Nanobody variants against the Microvirus nonstructural protein

The target is the nonstructural protein from Microvirus, possibly as a single domain.

Target sequence: MNIYALKDEQASCWLPGTFMAPNDDTAMRSVSELALQQPNIPPFKYPDVFRIYKVGTFDEMHGFDFEQPLFVGTVEAVLDMALRRRKEYRAHFLETIQNANDADKEQKK

Starting nanobody, also the first parent sequence, with both chains numbered sequentially: DVQLQASGGGSVQAGGSLRLSCVASQNIDRNFAPGWYRQVPGSQRERVALIFRGYTTYAGSVEGRFTISRDNAKNSIYLQMNNLKPEDSAVYYCRAVGPNDYWGQGTQVTVSS

Predicted complex (target, then binder):
């Protein structure tokens, strides 16, 4: 498990608390899901100044291992990517249904 | 430090095209979000386009007309601007946003009617 934290780069301070995810993609998804639930907390009011860092790892044998922070992305970029993925998924889903309907008509010939 | 050099601005008539280029002094990490911004005097900079992890995002006013791309082999970021309008006239800046913000020098785009 990786350990992640948010930093306000304008104030040069860390937001209290960490969260865990198995990889960066899952961590970014967790941030975007939290934005839907709590849009008025500082990372989502000022998404261009908050950044996501991997700050360590955890496993059951070695415990917590905090490391030099590794940049993952800005909150702004992560939210934009999540929105774009949703638009592409919706477009692909509608296209898939249309293709299935066309195939049904062809088979009924 | 990453240094960004923007170029490709100029004057064009409405309906025309321009291609902006931004060359980085070194490779831009995949976690950085390279993008293009523009500013009209007296206004705030607005985001025009962004790439993050292969996903592109555009301002609504330019979607369908502008295309952002990157070439990692050339350390370059491009903005292809088609069907230009007078309201697209601005100074255009490239940016690579990571732990730090890196900004290029502006390049002027002027679209005449």
């Amino acid at each position: 498990m990786n350990i992640y934290a948010l930093k306000d780069e304008q104030a040069s301070c860390w937001l209290p608390g960490t969260f865990m995810a198995p990889n960066d993609d899952t961590a970014m998804r967790s941030v975007s899901e939290l934005a839907l639930q709590q849009p008025n907390i500082p990372p989502f009011k000022y998404p261009d100044v908050f950044r996501i860092y991997k700050v360590g790892t955890f496993d059951e044998m070695h415990g917590f291992d905090f490391e030099q922070p590794l940049f993952v992305g800005t909150v702004e970029a992560v939210l934009d990517m999540a929105l774009r993925r949703r638009k592409e998924y919706r477009a692909h889903f509608l296209e898939t249904i249309q293709n299935a309907n066309d195939a049904d008509k062809e088979q009924k010939k | 430090d990453v240094q960004l050099q923007a170029s490709g601005g100029g004057s064009v008539q409405a309906g025309g095209s321009l291609r902006l280029s931004c060359v980085a002094s070194q490779n831009i990490d995949r976690n950085f979000a390279p993008g293009w911004y523009r500013q009209v005097p007296g206004s705030q900079r607005e985001r025009v386009a962004l790439i993050f992890r292969g996903y592109t995002t555009y301002a609504g006013s330019v979607e369908g007309r502008f295309t952002i791309s990157r070439d990692n082999a050339k350390n370059s970021i491009y903005l292809q601007m088609n069907n230009l309008k007078p309201e697209d006239s601005a100074v255009y800046y490239c940016r690579a946003v990571g732990p730090n913000d890196y900004w290029g020098q502006g390049t002027q785009v002027t679209v005449s009617s």

Every structure here is a computed model, and every effect on binding comes from a computed interface score, not from an experiment.

The first variant was Ala33Ser, in the binder's CDR1. Ala33 sat only loosely near the target's Ala77. Checked in silico, the swap looked like a binder downgrade, so the parent sequence stayed. Ser33 had no lasting contact, and the neighbouring Asn31 lost its hydrogen bond to the backbone of target Phe71 and its packing on Phe71 and Val72. Those losses probably outweighed a new hydrogen bond from Arg53 to the backbone of Val72.

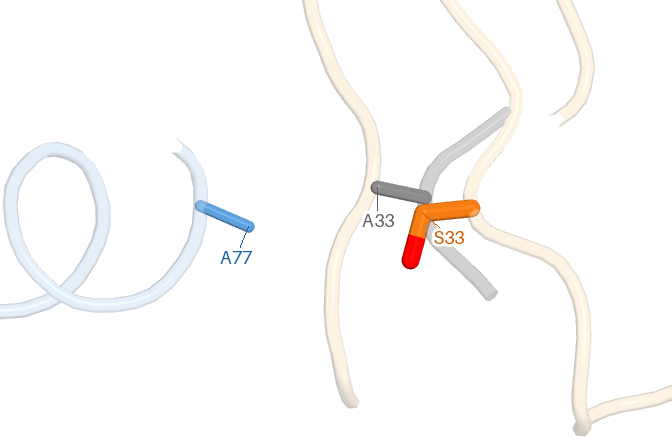
Close-up of Ala33Ser, with the old side chain in gray, the new one in orange and target Ala77 in blue. Only one of the repeated predictions is pictured each time, with dashes for its possible hydrogen bonds; the discussion ignores those that don't recur across predictions.

Next came Arg53Asn + Gly98Asp + Pro99Asp. In the parent sequence, CDR2's Arg53 formed salt bridges with target Asp24 and Asp25 and packed on Met28 and Met81. In CDR3, Gly98 and Pro99 made backbone hydrogen bonds to Arg51, and Pro99 also packed on Phe71. The triple variant was predicted to stick to the target far worse than the parent sequence, which was kept. The model gave no trustworthy placement for the new residues. Losing Arg53's positive charge beside two aspartates could have hurt, but the three swaps cannot be separated here.

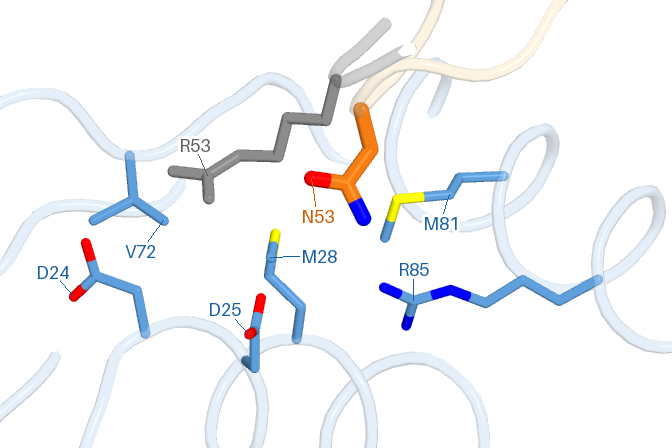
Close-up of Arg53Asn, laid onto the earlier design's pose, with target Asp24, Asp25, Met28, Val72, Met81 and Arg85.

Tyr55Gln changed a CDR2 residue that packed on target Met81, Arg84, Arg85 and Glu88 and hydrogen-bonded to Arg85. Relative to the parent sequence, the swap was predicted to make the interaction weaker, and it was dropped. Gln55 kept only Met81. Nearby, Phe32 lost its packing on Phe71 and Arg53 its salt bridge with Asp25. Glutamine has no aromatic ring, which probably explains much of the lost packing at position 55.

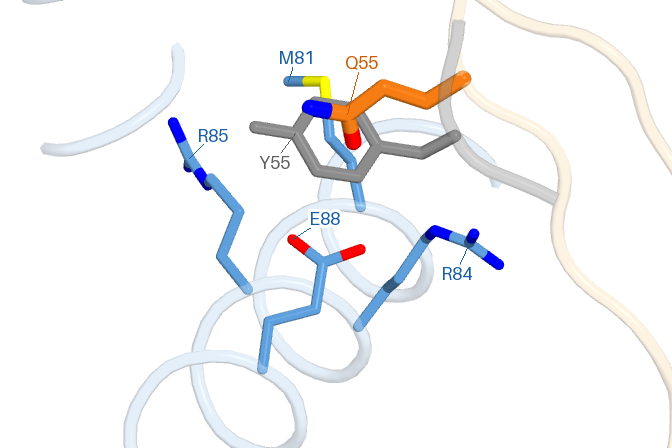
Close-up of Tyr55Gln, with target Met81, Arg84, Arg85 and Glu88.

Asn100Asp was a CDR3 swap at a residue that sat loosely near target Arg51. With it, the binder was predicted to bind the target just as before, and the parent sequence was retained. Asp100 showed no steady contact. Since Asn100 had contributed little direct contact, a small effect is unsurprising.

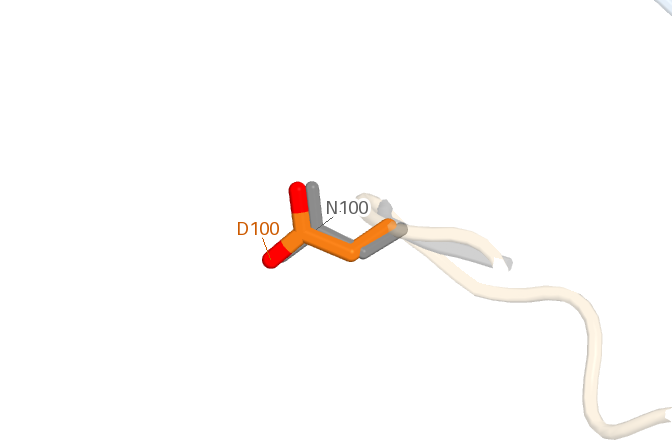
Close-up of Asn100Asp, with no target residue close enough to be drawn.

Phe32Trp + Thr57Ser + Asn100Asp combined changes in all three CDRs. Phe32 packed on target Phe71, Thr57 packed on Asp80, and Asn100 lay loosely near Arg51. Compared with the parent sequence, the combination was predicted to enhance affinity for the target, and it became the new parent sequence. All three positions kept their old neighbours, while Arg53 lost its salt bridge with Asp25. Tryptophan's larger aromatic surface against Phe71 is a plausible source of the gain, but this variant alone does not prove it.

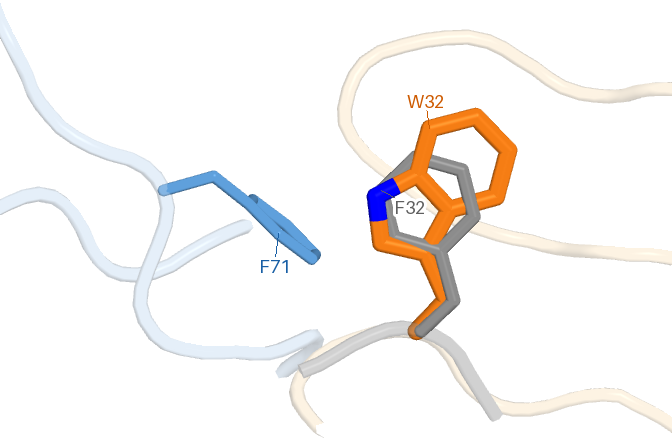
Close-up of Phe32Trp, with target Phe71.

Tyr55Trp returned to CDR2, where Tyr55 now packed on target Met81, Arg84 and Arg85 and hydrogen-bonded to Arg85. Checked in silico, the swap looked like a wash, and the parent sequence stayed. Trp55 packed on the same three residues plus Glu88 but no longer showed the hydrogen bond, while Arg53 regained its salt bridge with Asp25. The wider aromatic contact may have made up for the lost polar one.

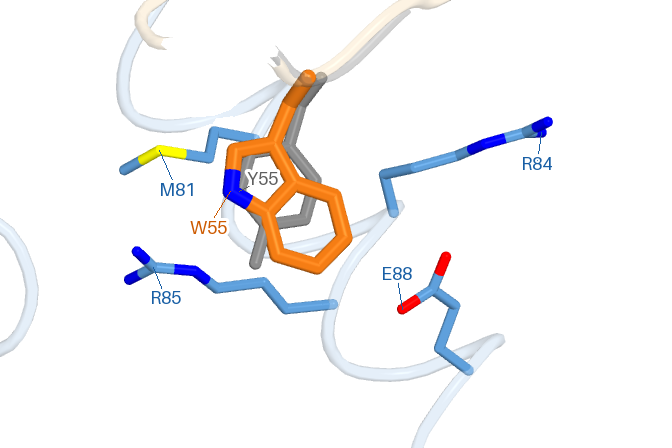
Close-up of Tyr55Trp, with target Met81, Arg84, Arg85 and Glu88.

Gly98Lys placed a long, positively charged side chain in CDR3, where Gly98 made a backbone hydrogen bond to target Arg51. The variant was predicted to stick to the target worse than the parent sequence, so it was not carried forward. That hydrogen bond disappeared, and Lys98 came only loosely near Phe71. The binder's Arg95 gained a salt bridge with Glu76 but also moved close to the like-charged Arg51. Losing the backbone hydrogen bond is a likely part of the cost.

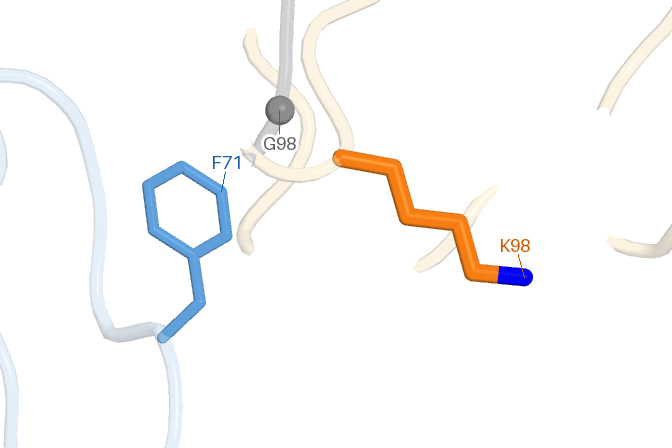
Close-up of Gly98Lys, with target Phe71.

Tyr55Lys + Ser57Gln + Asp100Asn changed two CDR2 residues and one in CDR3. Tyr55 had its aromatic packing and its hydrogen bond to target Arg85, Ser57 packed on Asp80, and Asp100 sat loosely near Arg51. Relative to the parent sequence, the trio was predicted to make the interaction weaker, and it was rejected. Lys55 kept Met81 but came close to Arg84, which carries the same charge. Gln57 and Asn100 held their old neighbours. Repulsion at position 55 may have contributed, though the swaps were not tested apart.

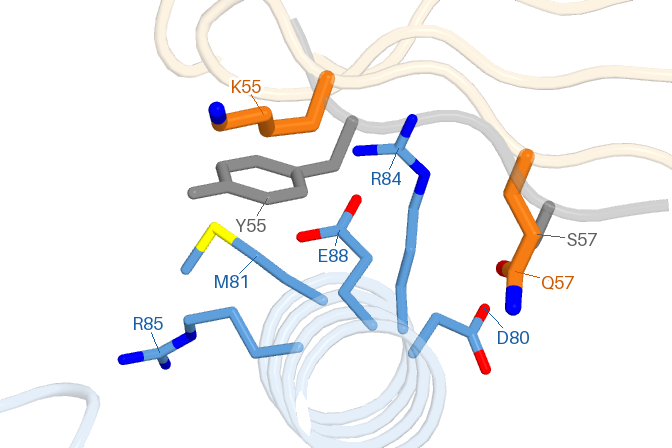
Close-up of Tyr55Lys and Ser57Gln, with target Asp80, Met81, Arg84, Arg85 and Glu88.

Pro99Leu exchanged one hydrophobic CDR3 residue for another. Pro99 made a backbone hydrogen bond to target Arg51 and packed on Phe71. With the swap, the binder was predicted to bind the target far less avidly, and the parent sequence was kept. No reliable position for Leu99 emerged, so its contacts cannot be read. Proline is more rigid than leucine, and losing that rigidity may have unsettled the loop.

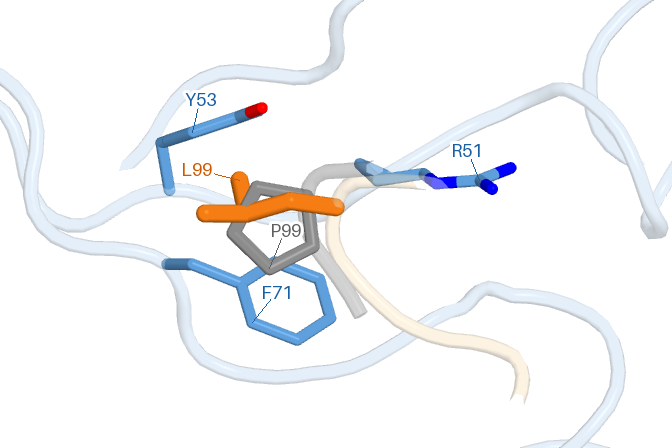
Close-up of Pro99Leu, with target Arg51, Tyr53 and Phe71.

Trp32Phe + Tyr55Phe + Ser57Thr altered three contact residues: Trp32 on target Phe71, Tyr55 on Met81, Arg84 and Arg85, and Ser57 on Asp80. Compared with the parent sequence, the combination was predicted to reduce affinity for the target, so it went no further. Phe32 still packed on Phe71, Phe55 kept Met81 and Arg85 but had no hydrogen bond, and Thr57 added Arg84. The smaller ring at position 32 may have mattered, but the blame cannot be divided among the three.

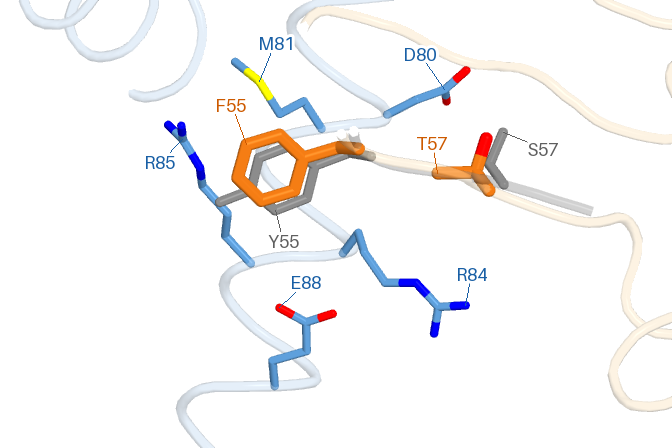
Close-up of Tyr55Phe and Ser57Thr, with target Asp80, Met81, Arg84, Arg85 and Glu88.

Phe52Trp enlarged a CDR2 aromatic that packed on target Met28, Gly73, Ala77, Val78 and Met81. Checked in silico, the swap looked like a binder downgrade, and the parent sequence stayed. Trp52 touched the same five residues, but Arg53 lost its packing on Met81, and Tyr55 exchanged its Arg85 contacts for hydrogen bonds to Asp80. The bulkier ring may simply have fitted less well and disturbed its neighbours.

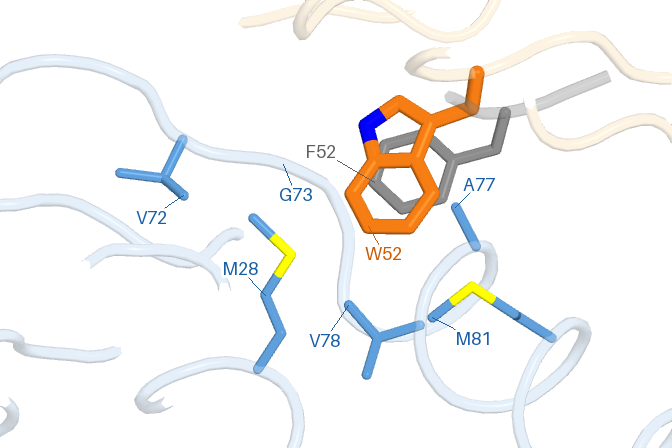
Close-up of Phe52Trp, with target Met28, Val72, Gly73, Ala77, Val78 and Met81.

Gly54Asp added a negative charge in CDR2 at a residue with no steady target contact. The variant was predicted to stick to the target better than the parent sequence, and it replaced it. Asp54 made no steady contact either. Around it, Arg53 regained its salt bridge with Asp25 but lost packing on Met81, and Ser57 gained a hydrogen bond to Asp80. The benefit therefore looks indirect, and the contacts do not show how Asp54 brought it about.

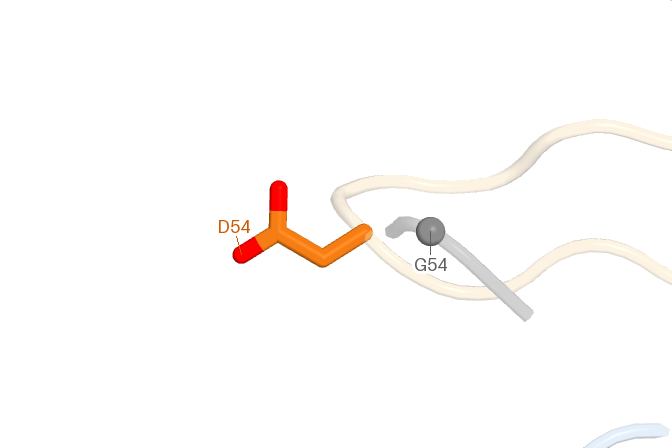
Close-up of Gly54Asp, with no target residue close enough to be drawn.

Gly98Asp put a negative side chain at the CDR3 glycine whose backbone hydrogen-bonded to target Arg51. Relative to the parent sequence, it was predicted to make the interaction much weaker, and it was discarded. Asp98 lay loosely near Phe71 and lost the hydrogen bond, despite new packing by Val97 on Arg51 and by Pro99 on Glu9. Lysine had also cost this bond, so its loss explains both results better than the sign of the charge does.

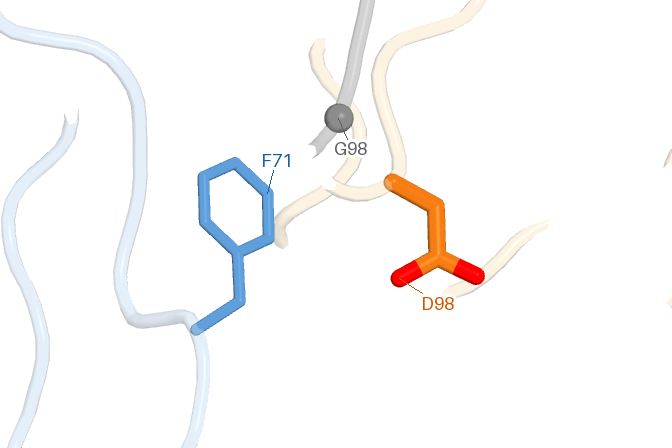
Close-up of Gly98Asp, with target Phe71.

Asp100Thr removed a CDR3 negative charge that now sat near the like-charged target Glu9. With the swap, the binder was predicted to bind the target far less avidly, so the parent sequence remained. Thr100 lay loosely near Arg51, Asp101 gained a salt bridge with Arg51, and Val97 lost its packing on Thr74. These contacts do not account for so large a drop.

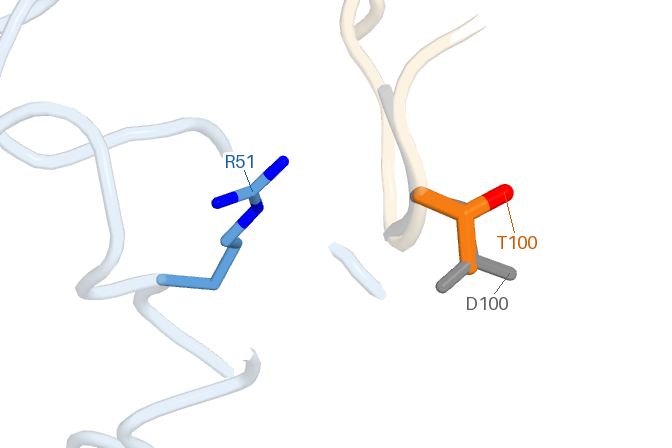
Close-up of Asp100Thr, with target Arg51.

Ala33Ser was tried again, now in the newer parent sequence, where Ala33 sat loosely near target Thr74 and Ala77. Compared with that parent, the swap was predicted to preserve affinity for the target, and it was not adopted. Ser33 kept the same loose neighbours, and this time Asn31 lost nothing. That may be why the small added polarity was tolerated.

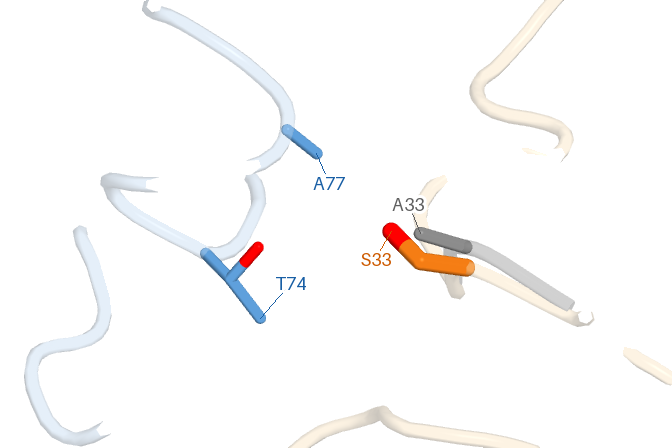
Close-up of Ala33Ser, with target Thr74 and Ala77.

Trp32Phe tested the CDR1 aromatic by itself. Trp32 packed on target Phe71. Checked in silico, the swap looked like a severe binder downgrade, and Trp32 was kept. Phe32 still packed on Phe71, and Asp100 no longer sat near Glu9. The smaller aromatic surface is the likeliest reason.

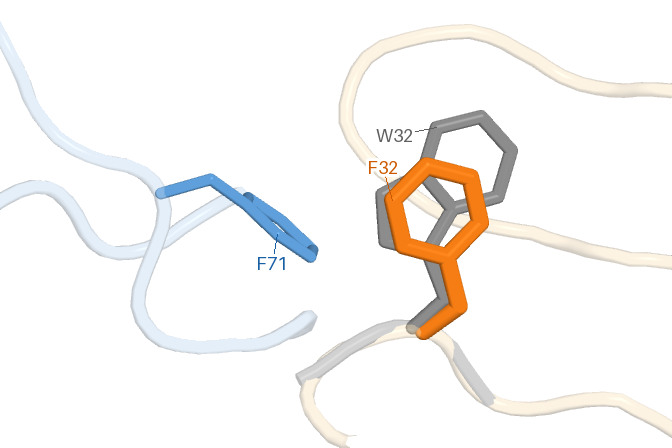
Close-up of Trp32Phe, with target Phe71.

Pro34Leu changed a CDR1 residue with no steady target contact. The variant was predicted to stick to the target better than the parent sequence, and it became the new parent. Leu34 also made no steady contact. The one recorded change was that Asp100 moved away from the like-charged Glu9, but the same shift accompanied the poor Trp32Phe result, so the contacts leave this gain unexplained.

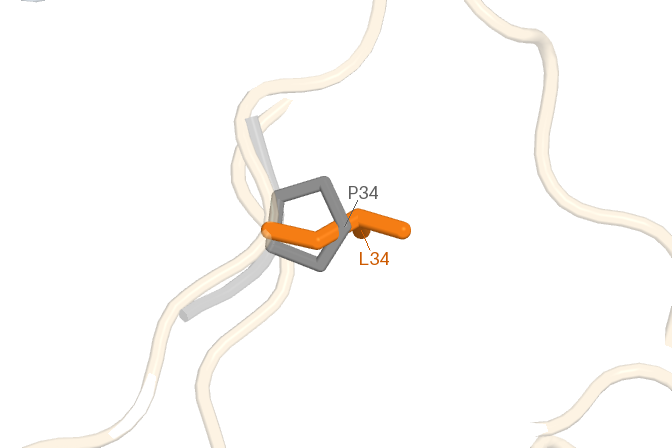
Close-up of Pro34Leu, with no target residue close enough to be drawn.

Asn31Ile replaced a polar CDR1 side chain that hydrogen-bonded to the backbone of target Phe71 and packed on Phe71 and Val72. Relative to the parent sequence, the swap was predicted to make the interaction weaker, and it was set aside. Ile31 kept the packing but, being purely hydrocarbon, could not form the hydrogen bond, which probably explains the loss.

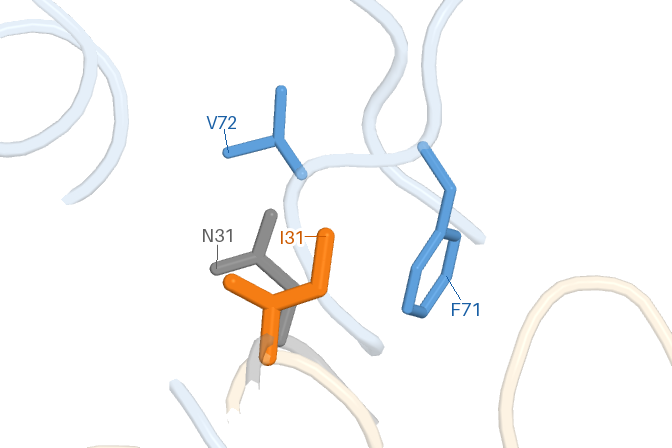
Close-up of Asn31Ile, with target Phe71 and Val72.

Asn31Phe put an aromatic ring at the same CDR1 position, in place of the same hydrogen bond and packing. With it, the binder was predicted to bind the target far less avidly, and Asn31 stayed. The model did not settle on a dependable placement for Phe31. Phenylalanine also lacks the polar group needed for the hydrogen bond, and its bulk may have added to the problem.

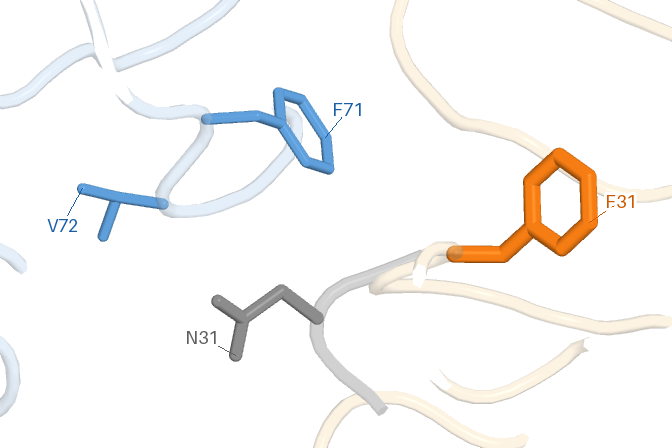
Close-up of Asn31Phe, laid onto the earlier design's pose, with target Phe71 and Val72.

The overall best design was the Pro34Leu variant, which also carries Phe32Trp, Gly54Asp, Thr57Ser and Asn100Asp. It was predicted to bind far better than the starting nanobody, with a confidently modelled interface.

Final sequence: DVQLQASGGGSVQAGGSLRLSCVASQNIDRNWALGWYRQVPGSQRERVALIFRDYTSYAGSVEGRFTISRDNAKNSIYLQMNNLKPEDSAVYYCRAVGPDDYWGQGTQVTVSS

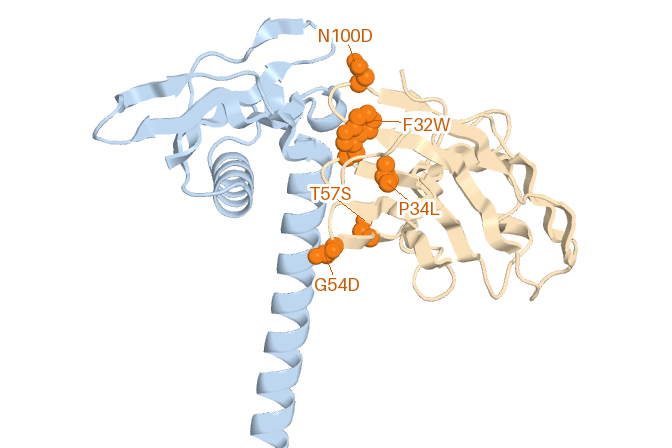
The whole final complex, with the target in pale blue, the binder in pale orange and the side chains that differ from the start as orange spheres.

Taken together, the predictions favor a binder that covers target Phe71 with a large aromatic at position 32, where tryptophan outperformed phenylalanine. Beside it, position 31 wants a small polar side chain that can reach the Phe71 backbone, as asparagine does; isoleucine and phenylalanine both scored worse.

In CDR2, Phe52 suits the largely hydrophobic patch of Met28, Gly73, Ala77 and Val78, and a larger tryptophan was not an improvement. Position 55 favors tyrosine or tryptophan over glutamine. Lysine and phenylalanine there appeared only in losing combinations, so the case against them is weaker. The target's acidic residues, Asp24, Asp25, Glu76 and Asp80, suit positive side chains such as Arg53 and Arg47, although Arg53 was changed only within a triple variant and Arg47 never was. Serine at position 57 can hydrogen-bond to Asp80, but its own value was not isolated.

In CDR3, the predictions favor keeping Gly98, since both charged replacements lost its backbone hydrogen bond to Arg51, and keeping Pro99. Position 100 accepted either asparagine or aspartate in the starting design, while threonine was poor in a later one. Finally, Gly54Asp and Pro34Leu suggest that residues without direct contact deserve testing too, even when the model cannot say why they help.